Biochemist: The target is a bacterial 4-oxalocrotonate tautomerase-like domain-containing protein, with this sequence: MPMIDVYATAGTFTDPHGLARSLADAVMAVEQVPDIAMFRKNTAAFVHELPSGAISNVDGDRDYVRVQVLTNAGALDRGKQIEVVRQLTDLIAEAGVPAERVWVLLTEAPEGGWGLEGHAHTNAELVAAARAELSAHRADAGR

The starting design is a 64-residue minibinder: MKKLTADEAADEIERVLKEQGINPLDTQWSFLAYQDSPEGAEKMKEKFKDNPEVLEVLDRYFYA

Backbone model:
Amino acid sequence: MPMIDVYATAGTFTDPHGLARSLADAVMAVEQVPDIAMFRKNTAAFVHELPSGAISNVDGDRDYVRVQVLTNAGALDRGKQIEVVRQLTDLIAEAGVPAERVWVLLTEAPEGGWGLEGHAHTNAELVAAARAELSAHRADAGR
Amino acid sequence: MKKLTADEAADEIERVLKEQGINPLDTQWSFLAYQDSPEGAEKMKEKFKDNPEVLEVLDRYFYA
Repeated sequence: MPMIDVYATAGTFTDPHGLARSLADAVMAVEQVPDIAMFRKNTAAFVHELPSGAISNVDGDRDYVRVQVLTNAGALDRGKQIEVVRQLTDLIAEAGVPAERVWVLLTEAPEGGWGLEGHAHTNAELVAAARAELSAHRADAGR
Repeated sequence: MKKLTADEAADEIERVLKEQGINPLDTQWSFLAYQDSPEGAEKMKEKFKDNPEVLEVLDRYFYA
């Protein structure tokens, strides 16, 4: 259920919505979660278009893009972290930003800090909710 | 050897990973995604090829 934030100068991407959807699709695929509404609804990306000159590194470069991926605590093992960084860098590069100007940074919410529909969910509560939704789908399919 | 149900396997995987000091969330979600398919069984076994305790649980679920 990651939330993905892209920060780029306005005009960097010709199709921000298409990019956002591609990023969300890629992260959900790497996460290897069941294809149910809970994950489809709550895996999202946001493209933040900044005014020209609002981005700088220490050297004064203005043309970097930052992608921040927020996950549940422990949602990505080491292999998945490596793969998310690789795939998201490639998607931003395909959209026209050289890979050497792309930052992909991974962060985790604290355990119990996942707020959906006004409730701060623990990992155990999210697993239980996913089990329940998947079981309902199997019961409907097995009639 | 008695085959585990999906819920029993999920609970046993959680227990094993917690005893190893590993956060179980990643595996709990992947198991839900893969528990009902032969392709999923192979993906889970490859994921845990270096974890014989988890592999034992997977064998009791998929192949017992």

Where do they meet?

Structural biologist: Mostly along the binder's second helix. The target offers nonpolar side chains such as V33, P34, F39, V127 and L134, a loop around G74, and the charged D77, K80, R131 and R138. All structures and binding effects here are computed predictions, not laboratory measurements.

Biochemist: What does the binder mutation Q28V do?

Structural biologist: Predicted binding is about the same. Glutamine and valine both rest against target V127 in the second helix's interface, so the amide seems dispensable. Q28 stays.

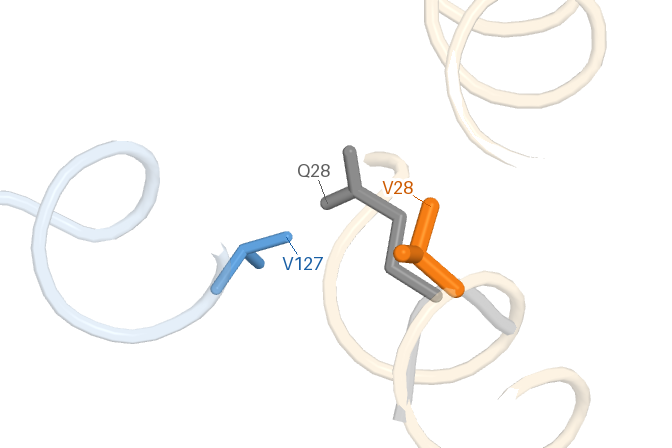
Q28V beside target V127, with the old side chain gray, the new one orange and target residues blue. Only one of the repeated predictions is pictured each time, with dashes for its possible hydrogen bonds; the description keeps to bonds found in a majority of the models.

Biochemist: And Q35A, further along that helix?

Structural biologist: It is predicted to bind worse. Glutamine only grazes target L134 and R138, while alanine makes no lasting contact. Such light contacts hardly explain the loss, but Q35 is kept.

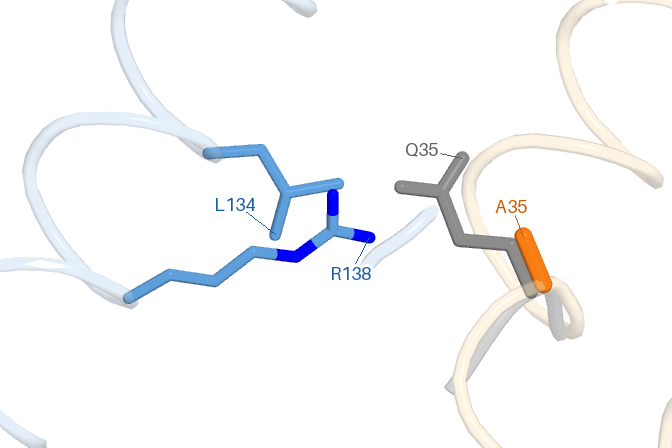
Q35A with target L134 and R138.

Biochemist: What about D11N, in the first helix?

Structural biologist: The score is essentially level. Aspartate forms a salt bridge with target R131, which neutral asparagine merely brushes, so this charge pair appears to add little. D11 remains.

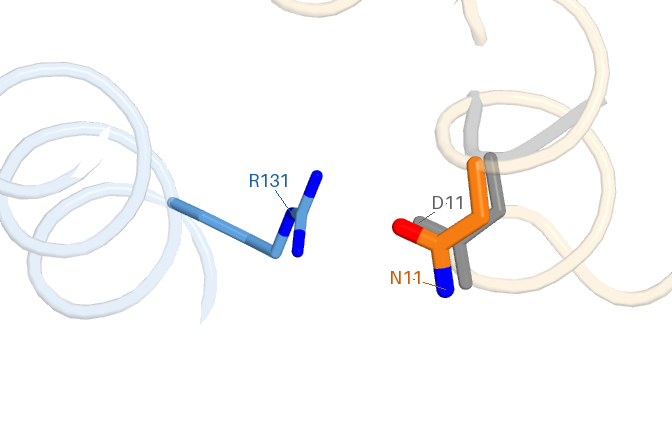
D11N with target R131.

Biochemist: How does S30T fare, in the second helix?

Structural biologist: It is predicted to improve binding. Threonine keeps serine's hydrogen bond to target K80 and adds one to the backbone of target Q32. Its extra methyl may hold the hydroxyl in a useful orientation. T30 enters the working design.

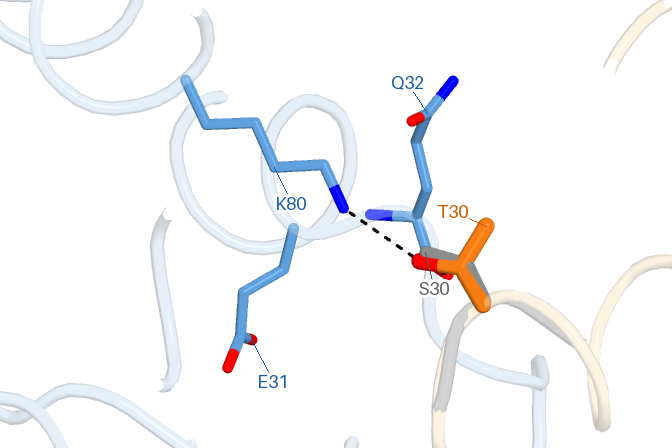
S30T with target E31, Q32 and K80.

Biochemist: And A33W, a turn later?

Structural biologist: Predicted binding is much weaker. Like alanine, tryptophan lies against target V33 and P34, but binder T30 loses its bond to the backbone of target Q32, and binder Y34 stops packing against that residue. The indole may disturb its neighbors' fit, so alanine stays.

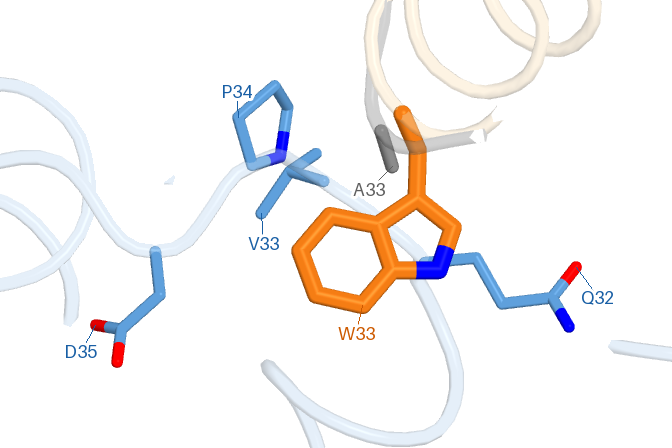
A33W with target Q32, V33, P34 and D35.

Biochemist: What happens with D26S, near the start of that helix?

Structural biologist: The calculation favors it. Aspartate has a salt bridge to target K80, but also sits near the negative target D77. Serine hydrogen-bonds to both and keeps the backbone bond to target G74, so relief of repulsion plausibly outweighs the lost bridge. Elsewhere, binder D7 gains a salt bridge to target R131. S26 is carried forward.

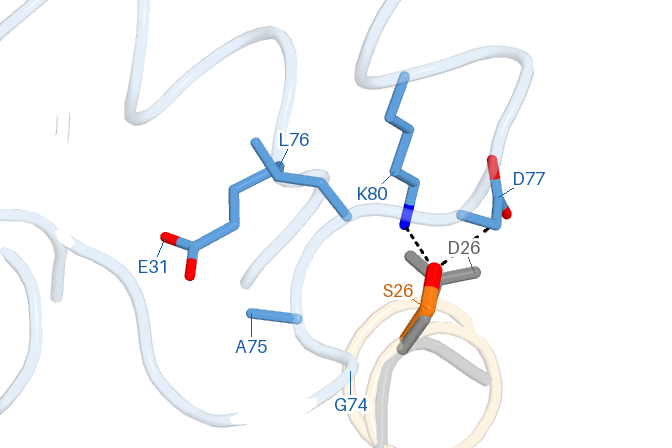
D26S with target E31, G74, A75, L76, D77 and K80.

Biochemist: And D36N, in the loop after the helix?

Structural biologist: Predicted binding hardly moves. The salt bridge to target R138 dwindles to a glancing contact, so it seems optional. The working design keeps D36.

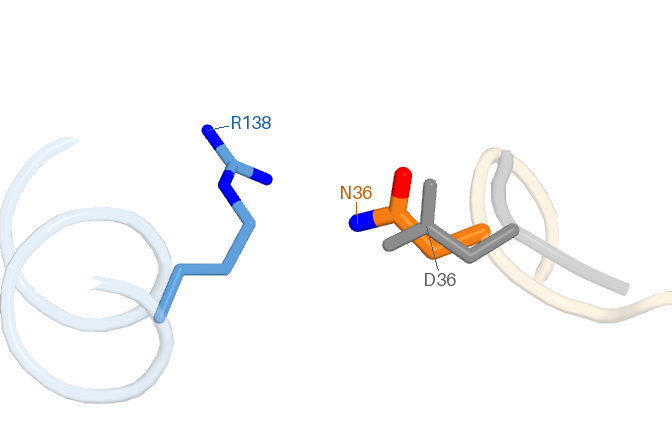
D36N with target R138.

Biochemist: What about A10L, in the first helix?

Structural biologist: This variant is superior by the score, and L10 is adopted. Both side chains only skim target R131, so the contacts don't explain it. Leucine might improve the binder's own packing, but that is a guess.

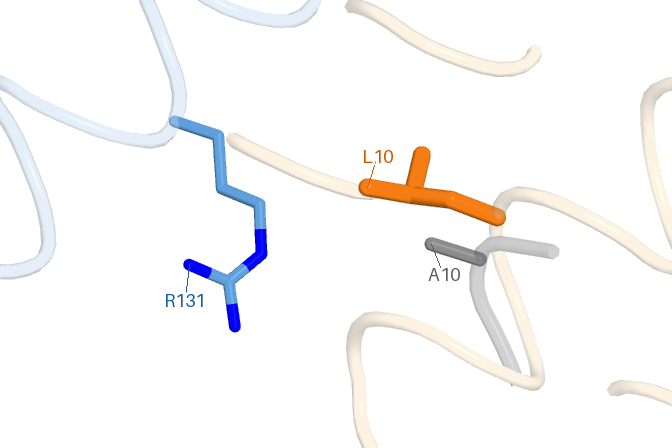
A10L with target R131.

Biochemist: How does S26V compare with the working design?

Structural biologist: It is predicted to impair binding. Valine leans on target A75, L76 and D77, but the hydrogen bonds to G74, D77 and K80 disappear, and binder L25 loses some packing. Removing the original negative charge is apparently not enough without a polar replacement. Serine stays.

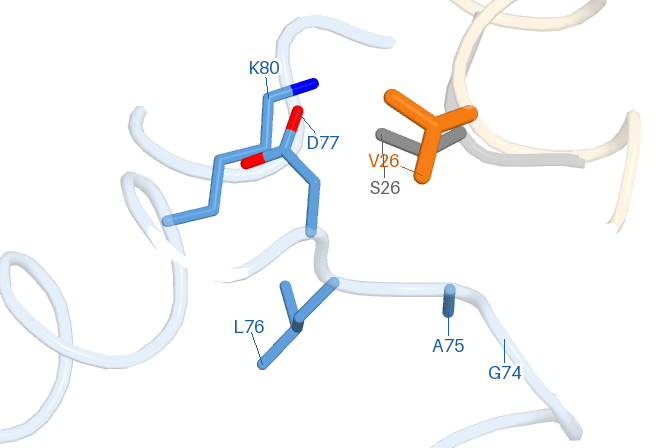
S26V with target G74, A75, L76, D77 and K80.

Biochemist: And next door, L25Y?

Structural biologist: That is predicted to bind far worse. Tyrosine keeps leucine's contacts with target N72, G74, A75 and N123 and also reaches V127. However, binder N23 no longer packs against target G74, nor binder W29 against target M1 and E31. The ring is probably too bulky here, and L25 is retained.

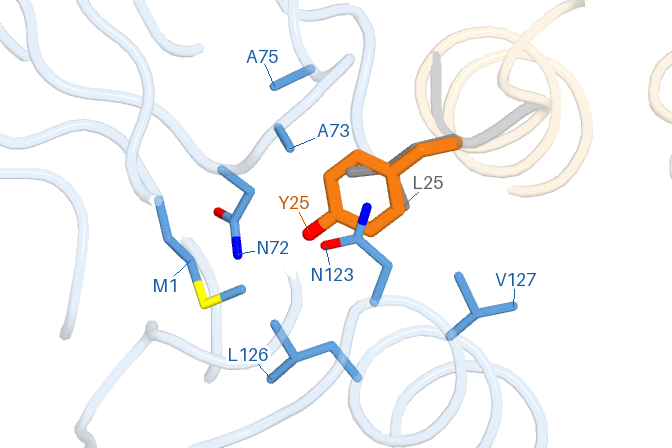
L25Y with target M1, N72, A73, A75, N123, L126 and V127.

Biochemist: What does T30V do?

Structural biologist: The calculation disfavors it. Valine has nearly threonine's shape and still touches target Q32, but the hydrogen bonds to Q32 and target K80 are gone. That points to the hydroxyl as the useful feature, so T30 stays.

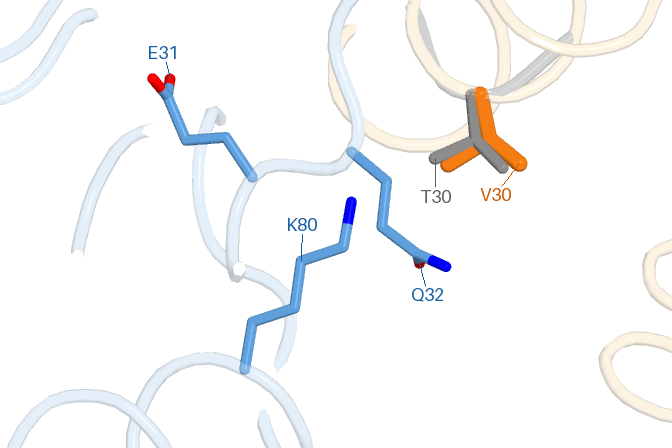
T30V with target E31, Q32 and K80.

Biochemist: And the charge reversal K47D, in the third helix?

Structural biologist: Predicted binding is roughly unchanged. Lysine pairs with target D77 but lies near the like-charged K80, whereas aspartate just grazes target Q32. Attraction and repulsion may have been cancelling. K47 remains.

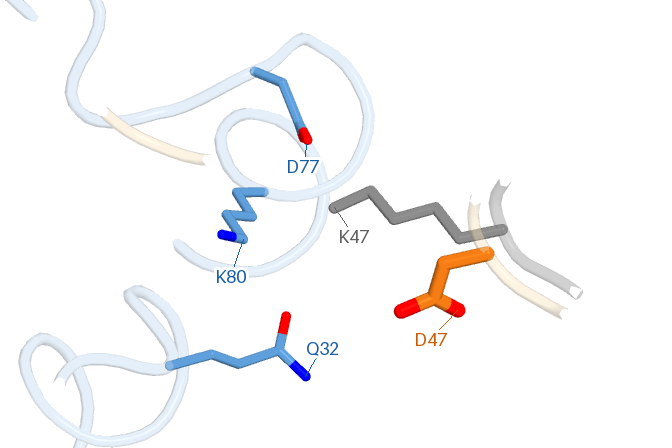
K47D with target Q32, D77 and K80.

Biochemist: What about D7E, in the first helix?

Structural biologist: The calculation has no real preference. Either acid packs against target R131 and forms a salt bridge with it, the flexible arginine presumably accommodating the extra length. D7 is kept.

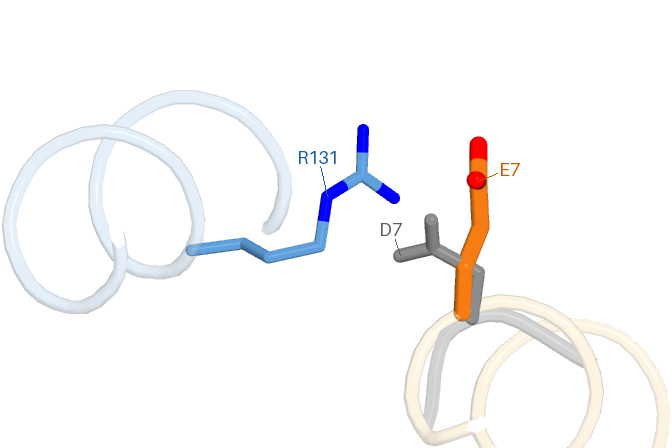
D7E with target R131.

Biochemist: How does W29V fare, in the second helix?

Structural biologist: It is inferior by the score. Tryptophan spans target M1, E31, V33, F39, N72 and A75, of which valine reaches only V33. Binder S26 also loses its backbone bonds to target G74 and K80. Despite some new contacts nearby, the site seems to need the broad ring, and W29 stays.

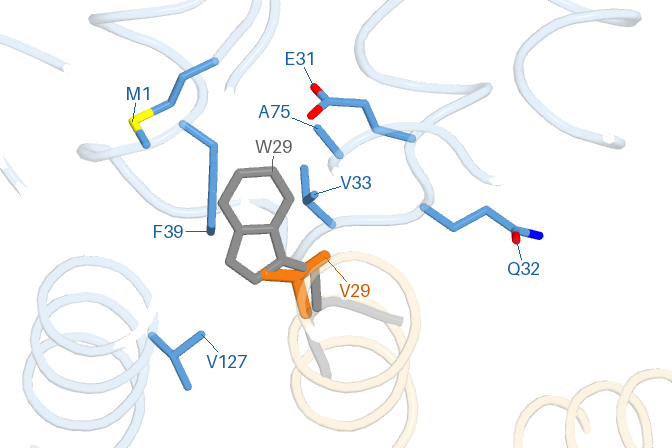
W29V with target M1, E31, Q32, V33, F39, A75 and V127.

Biochemist: And L32W, a turn along?

Structural biologist: Predicted binding is weaker. Leucine sits against target P34, R131 and L134, and tryptophan adds V127 and A130. But binder W29 trades target M1 and E31 for P34, V127 and A130, suggesting that the added bulk shifts it from a better seat. Leucine is retained.

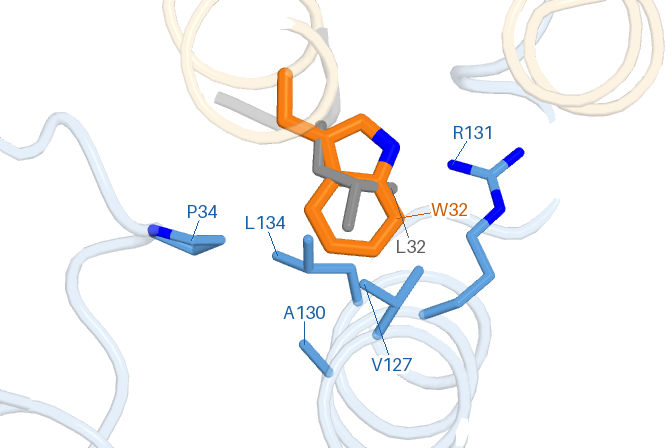
L32W with target P34, V127, A130, R131 and L134.

Biochemist: What about L32Y?

Structural biologist: It is strongly disfavored by the calculation. Tyrosine keeps target P34 and L134 but loses R131, and binder T30 loses its backbone bond to target Q32. Leucine stays, apparently fitting better than either ring, though size cannot explain why tyrosine fares worse than tryptophan.

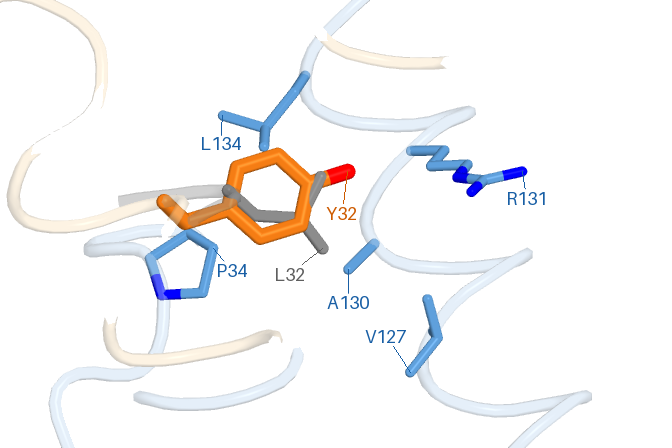
L32Y with target P34, V127, A130, R131 and L134.

Biochemist: And A33Y?

Structural biologist: It is predicted to bind about equally well. Tyrosine keeps target V33 and exchanges P34 for Q32, while binder W29 shifts toward the target helix bearing V127. So bulk alone cannot account for tryptophan's result here; ring shape may matter. Alanine remains.

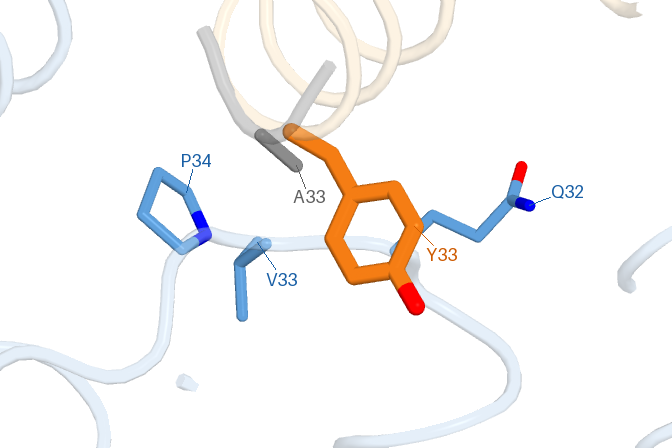
A33Y with target Q32, V33 and P34.

Biochemist: What does D36R do, in the loop?

Structural biologist: It is predicted to bind worse. The salt bridge to target R138 goes, and arginine finds no stable partner. Since asparagine loses that bridge without a clear cost, repulsion from R138 is a likelier cause. D36 stays.

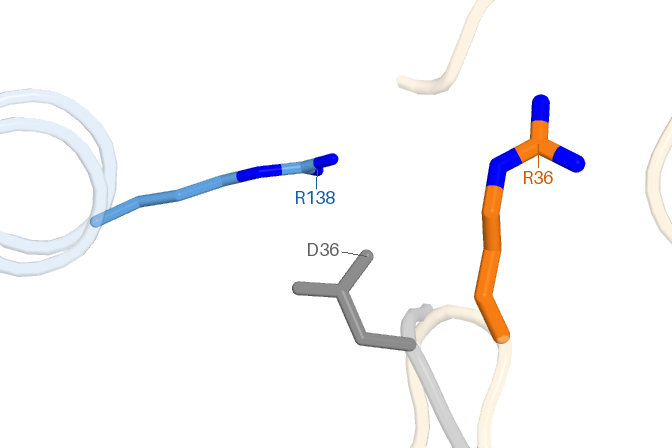
D36R with target R138.

Biochemist: Which design comes out best overall?

Structural biologist: The one carrying S30T, D26S and A10L. It is predicted to bind far better than the start, with a confidently modelled interface: MKKLTADEALDEIERVLKEQGINPLSTQWTFLAYQDSPEGAEKMKEKFKDNPEVLEVLDRYFYA

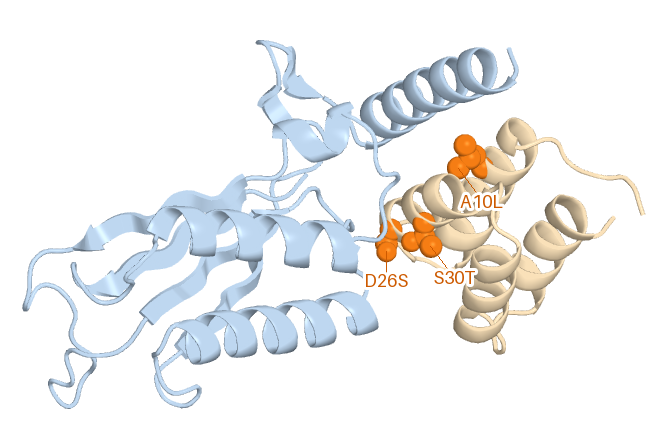
The whole final complex, with the target pale blue, the binder pale orange and side chains that differ from the start as orange spheres.

Biochemist: So what does this target want from a binder?

Structural biologist: The predictions favor a second helix that combines fitted nonpolar packing with small hydroxyl side chains. Binder W29 supplies a broad ring against target M1, V33 and F39, flanked by leucines at binder positions 25 and 32. Serine at 26 and threonine at 30 hydrogen-bond to the polar patch of target Q32, D77 and K80. Leucine at 10 and glutamine at 35 are preferred to alanine, for unclear reasons.

The calculation argues against shrinking W29, putting valine at 26 or 30, or placing an acid at 26 beside target D77. It also disfavors the aromatic replacements tried at 25 and 32, tryptophan at 33, and arginine at 36 near target R138. The salt bridges from binder positions 11, 36 and 47 each look dispensable, and extra contacts are not predicted to help when they unseat the neighboring residues.